Engineer: The target is an acyl-CoA thioesterase from Actinomycetes: MTTPVYHYRHLVTFDETNLVGNVYFAHYLHWQGHCRERFLLDHAPGVLKAVQSGELALVTVSCAMDYYAESFGLDVIDVGMTLRGKGANRVEMDFQFCRDDVTVAIGRQTVACMRRDGDRTVPVSVPEELARAVEMFAP

The starting minibinder is: MRFRIEIDIDDYGDDADEVLFEAFDRAEVAVINNPDPNEELVFTITLGGSTYTARARIRRLDDDAEEES

The predicted pose of the binder on its target:
Amino acid sequence: MTTPVYHYRHLVTFDETNLVGNVYFAHYLHWQGHCRERFLLDHAPGVLKAVQSGELALVTVSCAMDYYAESFGLDVIDVGMTLRGKGANRVEMDFQFCRDDVTVAIGRQTVACMRRDGDRTVPVSVPEELARAVEMFAP
Amino acid sequence: MRFRIEIDIDDYGDDADEVLFEAFDRAEVAVINNPDPNEELVFTITLGGSTYTARARIRRLDDDAEEES
């Protein structure tokens, strides 16, 4: 049984690198964000619209990265994502970062579904559209 | 050199991603300044008048690479 993986290919630009030529750690989180946004556009566009309007917030509450090898300008990074539900209001995302079939890093983030209530946010259940999309890419 | 960085934040607002970015930048500096970090760090990050706590655990993965491979 093949586990579906959502793929995002990223060309590293020189503005993502330091003077020595390697990519700063935080850019891997930016790439996760790009991957997440493309996933929502493709598989949960109603959720994406709700986030854009401010009705829903997807809040990253934890993140872990294993860094194995450096990335450099003009590298093409294949970012692979799988997802799972975590309780009633959270989604966990696992990321693999590959260059030429070599894993250079892995990441995990947990995202909480929140609604605005004045100056604060409150938890809400994972929207049905997102829950169905998560099941499509679950390990 | 190989690292694991785990970061948890206590965030109730829109700034969570920016707090994580800042926390990872600070963790990178910590790794550069201490080449054998096996520690928990607490970062206080102020953005937009709000203060956030990011808790980081940093581990060097190269400890396993010293074994015969």
């Amino acid at each position: 049984m093949t586990t579906p993986v959502y793929h995002y290919r990223h060309l590293v630009t020189f503005d993502e690198t330091n003077l020595v030529g390697n990519v700063y750690f935080a850019h891997y989180l930016h790439w996760q964000g790009h991957c997440r946004e493309r996933f929502l556009l493709d598989h949960a566009p109603g959720v994406l619209k709700a986030v854009q309007s401010g009705e829903l917030a997807l809040v990253t509450v934890s993140c872990a990265m294993d860094y194995y090898a450096e990335s450099f300008g003009l590298d093409v990074i294949d970012v692979g994502m799988t997802l799972r539900g975590k309780g009633a209001n959270r989604v966990e995302m696992d990321f693999q970062f590959c260059r030429d079939d070599v894993t250079v890093a892995i990441g995990r983030q947990t995202v909480a579904c929140m609604r605005r209530d004045g100056d604060r946010t409150v938890p809400v259940s994972v929207p049905e559209e997102l829950a169905r999309a998560v099941e499509m890419f679950a390990p | 050199m190989r690292f694991r960085i785990e970061i948890d934040i206590d965030d109730y607002g829109d700034d969570a991603d920016e707090v994580l970015f800042e926390a990872f930048d600070r963790a990178e500096v910590a790794v550069i300044n201490n080449p054998d970090p096996n520690e928990e760090l607490v970062f206080t990050i102020t953005l937009g008048g709000s203060t956030y706590t990011a808790r980081a655990r940093i581990r060097r993965l190269d400890d396993d690479a010293e074994e015969e491979s």

Where does it sit?

Analyst: Its first strand pairs with the target strand running from V61 to Y67. Its first helix lies against target F25, A26, L29 and H30, and reaches R36. Every structure and binding outcome here is computed, and none is measured.

Engineer: Binder F21 packs against target L29 and H30, while E28, on the same helix, rests on target Y24 and F25 and hydrogen-bonds to the F25 backbone. Do F21M and E28Y give better predicted affinity?

Analyst: No, poorer. No reliable placement emerges, so contacts cannot explain it. The starting design remains the running best.

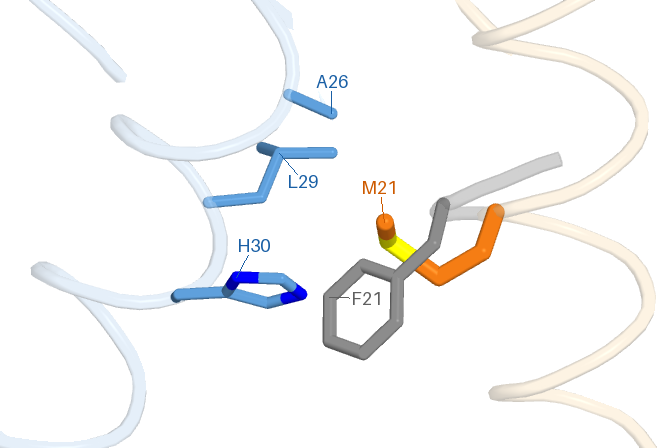
F21M beside target A26, L29 and H30, with the old side chain gray, the new one orange and target residues blue. Here and below, any dashes link polar atoms that lie close in one sampled model; the discussion ignores those that don't recur across predictions.

Engineer: Binder D17, also helical, forms a salt bridge with target R36 and a hydrogen bond to T60. Which way does predicted affinity move with D17E plus E28Y?

Analyst: Downward, again without a trustworthy placement. The shared E28Y is a suspect, but isn't isolated.

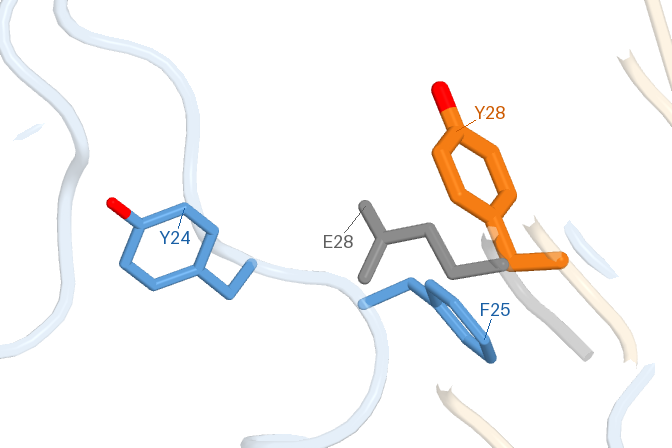
E28Y beside target Y24 and F25.

Engineer: Binder strand residue I5 touches target F25 and Y67 and pairs with the M65 backbone. Should I expect I5V with F21V to change binding?

Analyst: Yes, for the better, and this candidate becomes the running best. Both valines keep their predecessors' contacts, and binder Y12 gains a hydrogen bond to target R90. Smaller hydrophobic side chains may seat more easily.

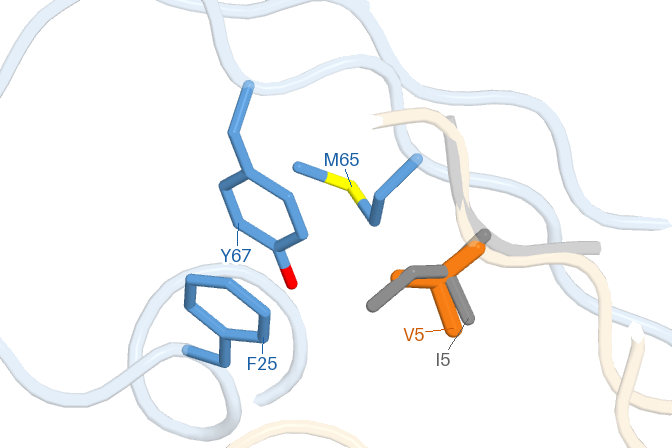
I5V beside target F25, M65 and Y67.

Engineer: Say we engineered D17N and E28G, replacing the acids that meet target R36 and F25. Gain, loss or no real change?

Analyst: A large predicted loss, with no dependable binding geometry. Asparagine lacks the charge for a salt bridge, and glycine may loosen the helix.

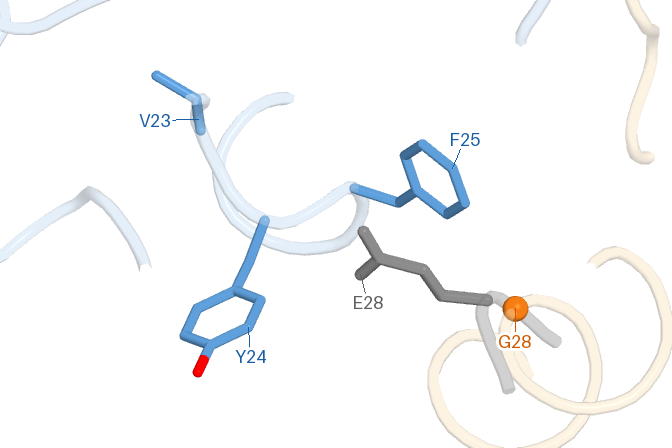
E28G beside target V23, Y24 and F25.

Engineer: Binder V21 touches target L29 and H30, and its helix neighbour F24 nestles among target A26, L29, C63 and M65. Do V21L and F24G favour or disfavour binding?

Analyst: They strongly disfavour it in the model. Leucine keeps valine's contacts, but glycine only grazes the target, probably leaving a hydrophobic hollow unfilled.

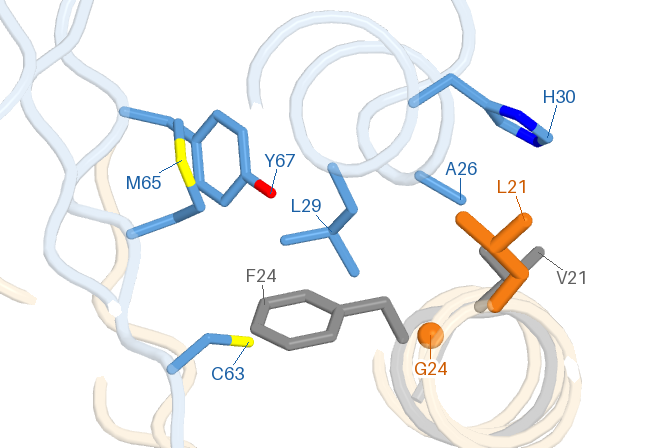
F24G and V21L beside target A26, L29, H30, C63, M65 and Y67.

Engineer: Binder I9 pairs with the backbone of target V61. Does I9F, with F24W in that hollow, strengthen the hold?

Analyst: No, predicted binding gets much weaker. F9 adds packing on target V61, and W24 reaches more residues, hydrogen-bonding to target Y67. But binder L20 loses target T60 and binder V21 loses target H30, so the bulk may displace the helix.

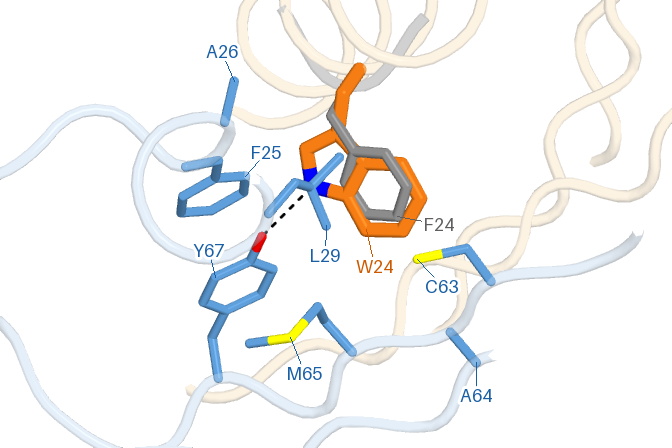
F24W beside target F25, A26, L29, C63, M65 and Y67.

Engineer: Back at the acids facing target R36 and F25, do D17N and E28Y give better predicted affinity than the running best?

Analyst: No, far poorer. N17 keeps the hydrogen bond to target T60 but loses the salt bridge. Y28 still packs on target Y24 and F25, without the backbone hydrogen bond. Both missing polar links plausibly matter.

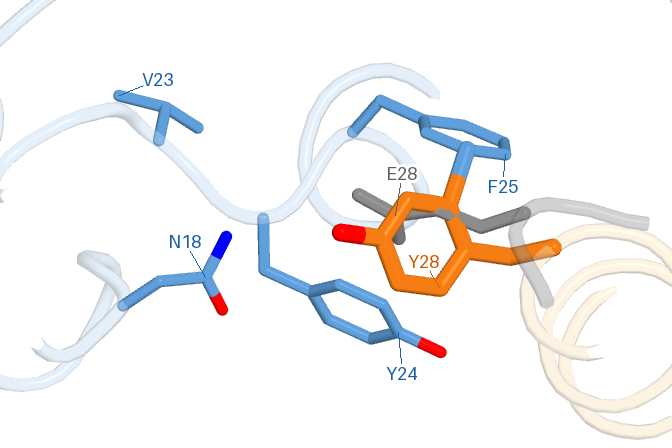
E28Y beside target N18, V23, Y24 and F25.

Engineer: Binder R4, on the strand, forms a salt bridge with target D66, and helical L20 touches target T60 and C63. Where does predicted affinity go with R4F and L20V?

Analyst: Sharply downward, with no credible placement. Phenylalanine cannot pair with an acid, and valine may reach too short.

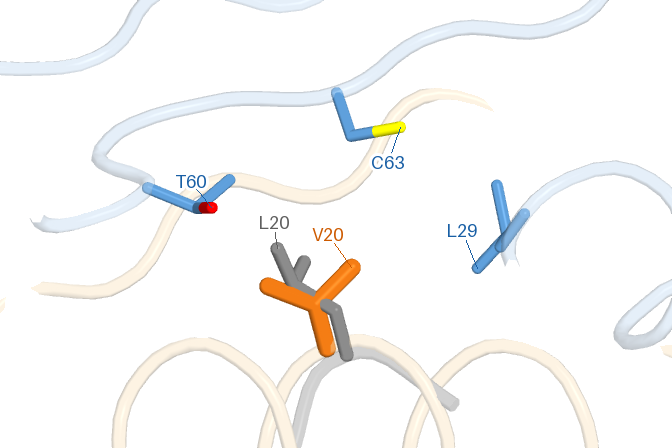
L20V beside target L29, T60 and C63.

Engineer: In the binder's loops, Y12 lies on target V59 and V61 and hydrogen-bonds to R90, while E67 has no lasting contact. Should I expect Y12P and E67P to change binding?

Analyst: Yes, much for the better, giving a new running best. P12 keeps both valine contacts without the R90 bond, binder A16 now touches target T60, and P67 makes no consistent contact in this candidate. The prolines may stiffen their loops.

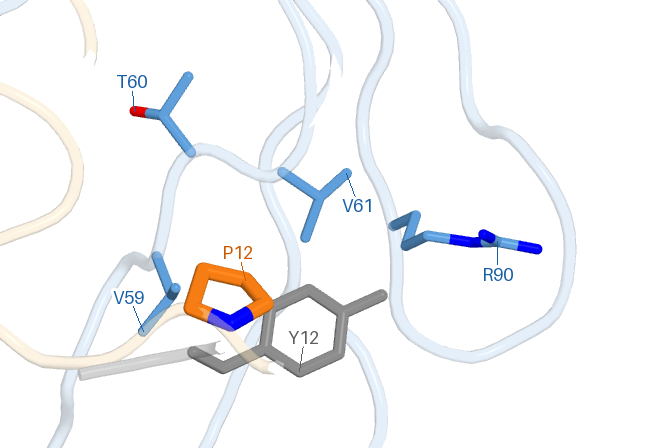
Y12P beside target V59, T60, V61 and R90.

Engineer: Binder strand residue E6 rests on target A64. Say we combined E6P with R4F, at the salt bridge to target D66. Gain, loss or neither?

Analyst: A heavy predicted loss, and no convincing placement. Besides the missing charge, proline lacks a backbone NH and probably distorts the pairing strand.

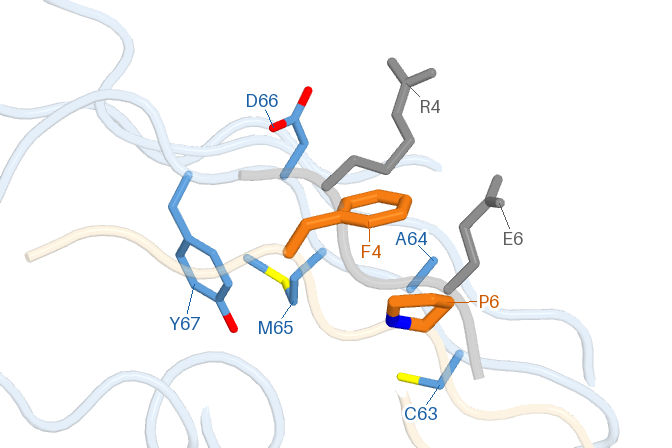
R4F and E6P beside target C63, A64, M65, D66 and Y67.

Engineer: Binder loop residue A65 just brushes target Y68. Comment on A65I together with E28Y, beside target Y24 and F25.

Analyst: They are predicted to disfavour binding strongly. I65 still hardly reaches the target, Y28 again lacks the backbone hydrogen bond, and binder V5 and E6 lose their packing, suggesting a shifted strand.

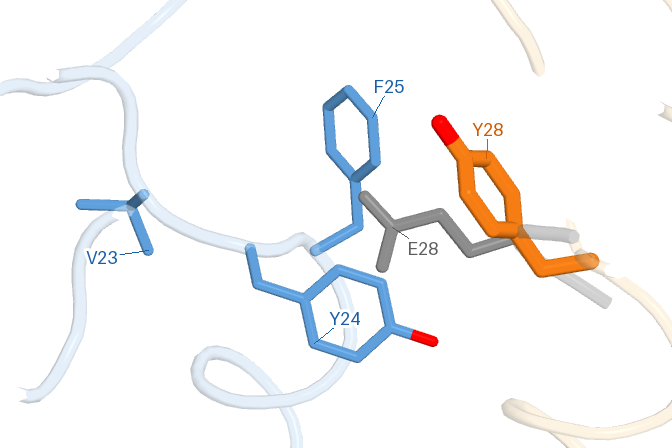
E28Y beside target V23, Y24 and F25.

Engineer: Binder strand residue F3 pairs with the backbone of target Y67, and loop residue G13 skims target V59. Do F3Y and G13S strengthen the hold?

Analyst: No, predicted binding stays roughly where it was, so neither is kept. Y3 retains the pairing and touches target F25, while S13 remains peripheral. Both seem tolerated.

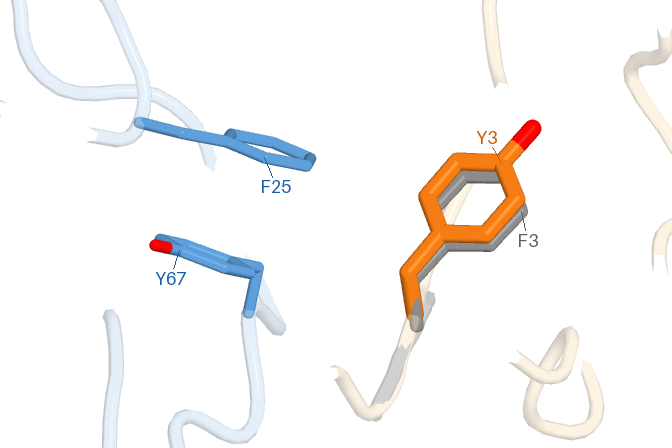
F3Y beside target F25 and Y67.

Engineer: Binder loop residue L61 lies against target D66 and Y68. Does L61F, with V21D facing target L29 and H30, give better predicted affinity?

Analyst: No, poorer. F61 keeps leucine's contacts. D21 hydrogen-bonds to target H30 but gives up L29, probably a poor trade beside a hydrophobic surface.

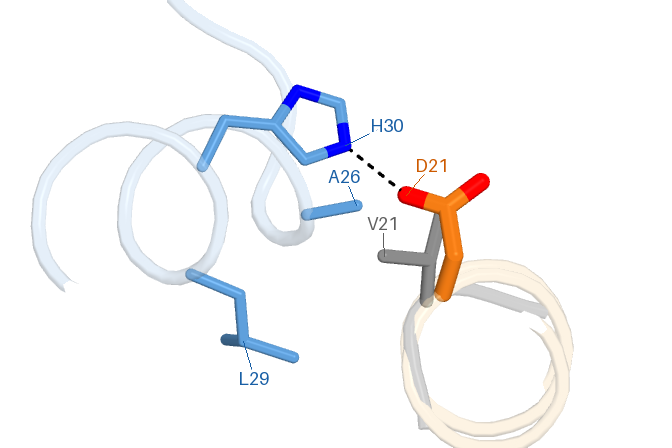
V21D beside target A26, L29 and H30.

Engineer: Binder A16, in the helix, touches target T60. Which way does predicted affinity move with A16Y, plus F24W in the hollow by target M65?

Analyst: Steeply downward. Y16 reaches target L58 and V59, and W24 again hydrogen-bonds to target Y67. However, binder I9 loses its backbone pairing and D17 its bond to target T60. The larger rings may prise the interface apart.

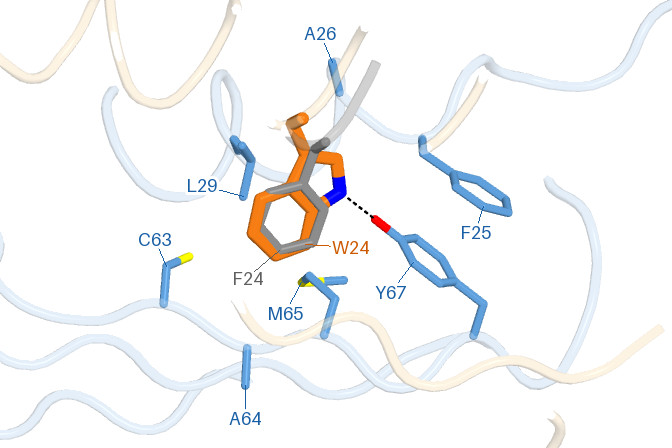
F24W beside target F25, A26, L29, C63, M65 and Y67.

Engineer: Should I expect F3N and L61K, which face target Y67 and the D66 and Y68 patch respectively, to leave binding intact?

Analyst: No, expect it to be much worse. N3 keeps the backbone pairing, but K61 loses target Y68 and scarcely meets D66, despite the opposite charge. Lost hydrophobic packing is a plausible cause.

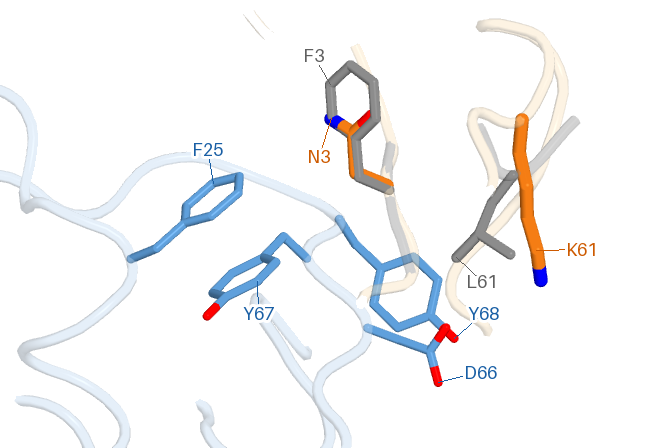
F3N and L61K beside target F25, D66, Y67 and Y68.

Engineer: Binder V5 touches target F25 and Y67, and P12 touches target V59 and V61. Say we reverted them with V5I and P12Y. Gain, loss or neither?

Analyst: A large predicted loss. Both keep those contacts, but binder A16 loses target T60 and binder V21 loses target L29. At least one of the smaller residues seems to help the helix settle.

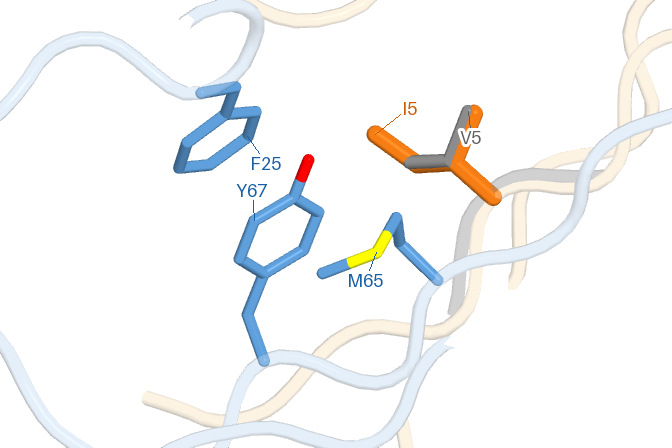
V5I beside target F25, M65 and Y67.

Engineer: Binder loop residue D14 forms a salt bridge with target R116. Comment on whether D14P, with F3Y opposite target Y67, favours binding.

Analyst: The prediction is about neutral, so the running best stands. Y3 keeps the pairing, and P14 makes only glancing contact. That salt bridge looks dispensable, unless the substitutions offset each other.

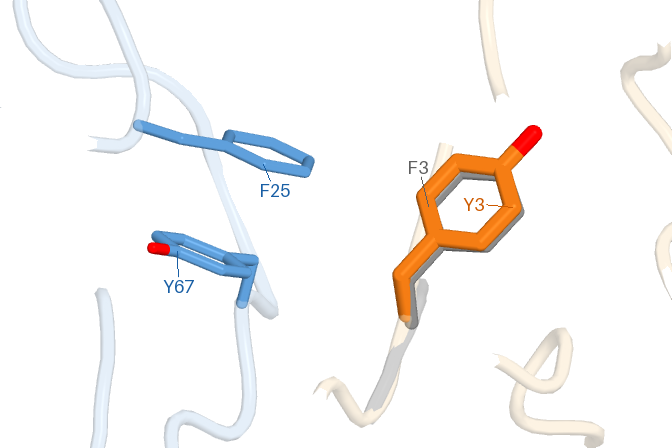
F3Y beside target F25 and Y67.

Engineer: Do F3R, opposite target Y67, and E28Y, against target Y24 and F25, strengthen the hold?

Analyst: No, predicted binding is far weaker. R3 keeps the backbone pairing. Y28 finds a hydrogen bond to target N18 but lacks the one to F25. Losing that bond, or the ring at position 3, may be responsible.

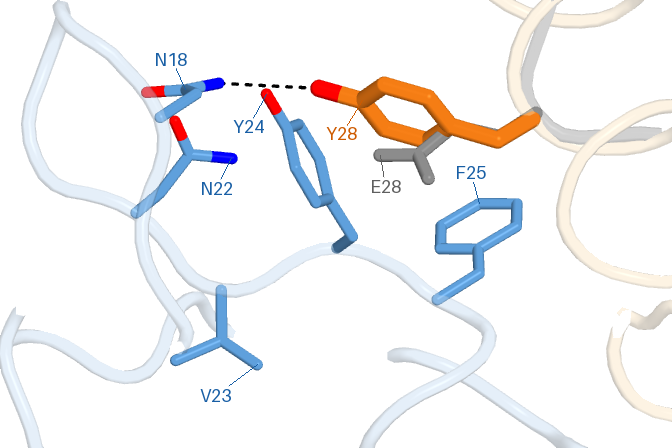
E28Y beside target N18, N22, V23, Y24 and F25.

Engineer: Binder strand residue I7 pairs with the backbone of target C63. Does I7V, with F3Y opposite target Y67, give better predicted affinity?

Analyst: Yes, better, and both are carried forward. The backbone bonds are unchanged, so contacts don't explain it. F3Y's earlier neutral pairings hint at I7V, but neither appears alone.

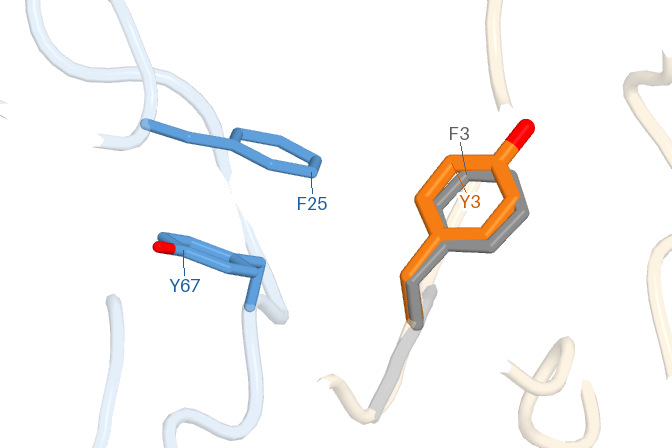
F3Y beside target F25 and Y67.

Engineer: Which candidate is best overall?

Analyst: That one, combining F3Y, I5V, I7V, Y12P, F21V and E67P. It is predicted to bind far better than the start, through a confidently modelled interface where binder P67 now touches target Y68 and T103.

Its sequence is: MRYRVEVDIDDPGDDADEVLVEAFDRAEVAVINNPDPNEELVFTITLGGSTYTARARIRRLDDDAEPES

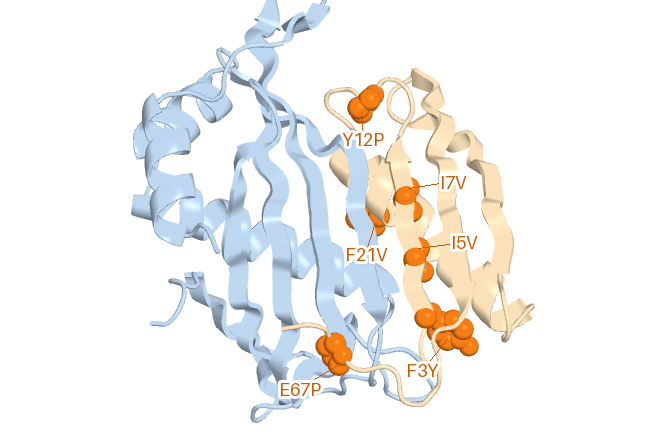
The final complex, with the target pale blue, the binder pale orange and side chains that differ from the start as orange spheres.

Engineer: So what does this target want from a binder?

Analyst: Substitutions come in pairs here, so individual preferences are inferences. The predictions favour a binder strand pairing with target V61, C63, M65 and Y67, carrying an aromatic residue at 3, arginine at 4 for target D66, and valines at 5 and 7. In the loops, they favour prolines at 12 and 67 and leucine at 61.

On the binder helix, they favour aspartate at 17 for target R36 and T60, and glutamate at 28 for the target F25 backbone. Between these, alanine at 16, leucine at 20, valine at 21 and phenylalanine at 24 supply the packing.

They argue against proline within the pairing strand, glycine or tryptophan at 24, tyrosine at 16 or 28, and charges at 21 or 61. A close fit that preserves the polar links at 4, 17 and 28 fares better in these predictions than extra contacts from bulkier side chains.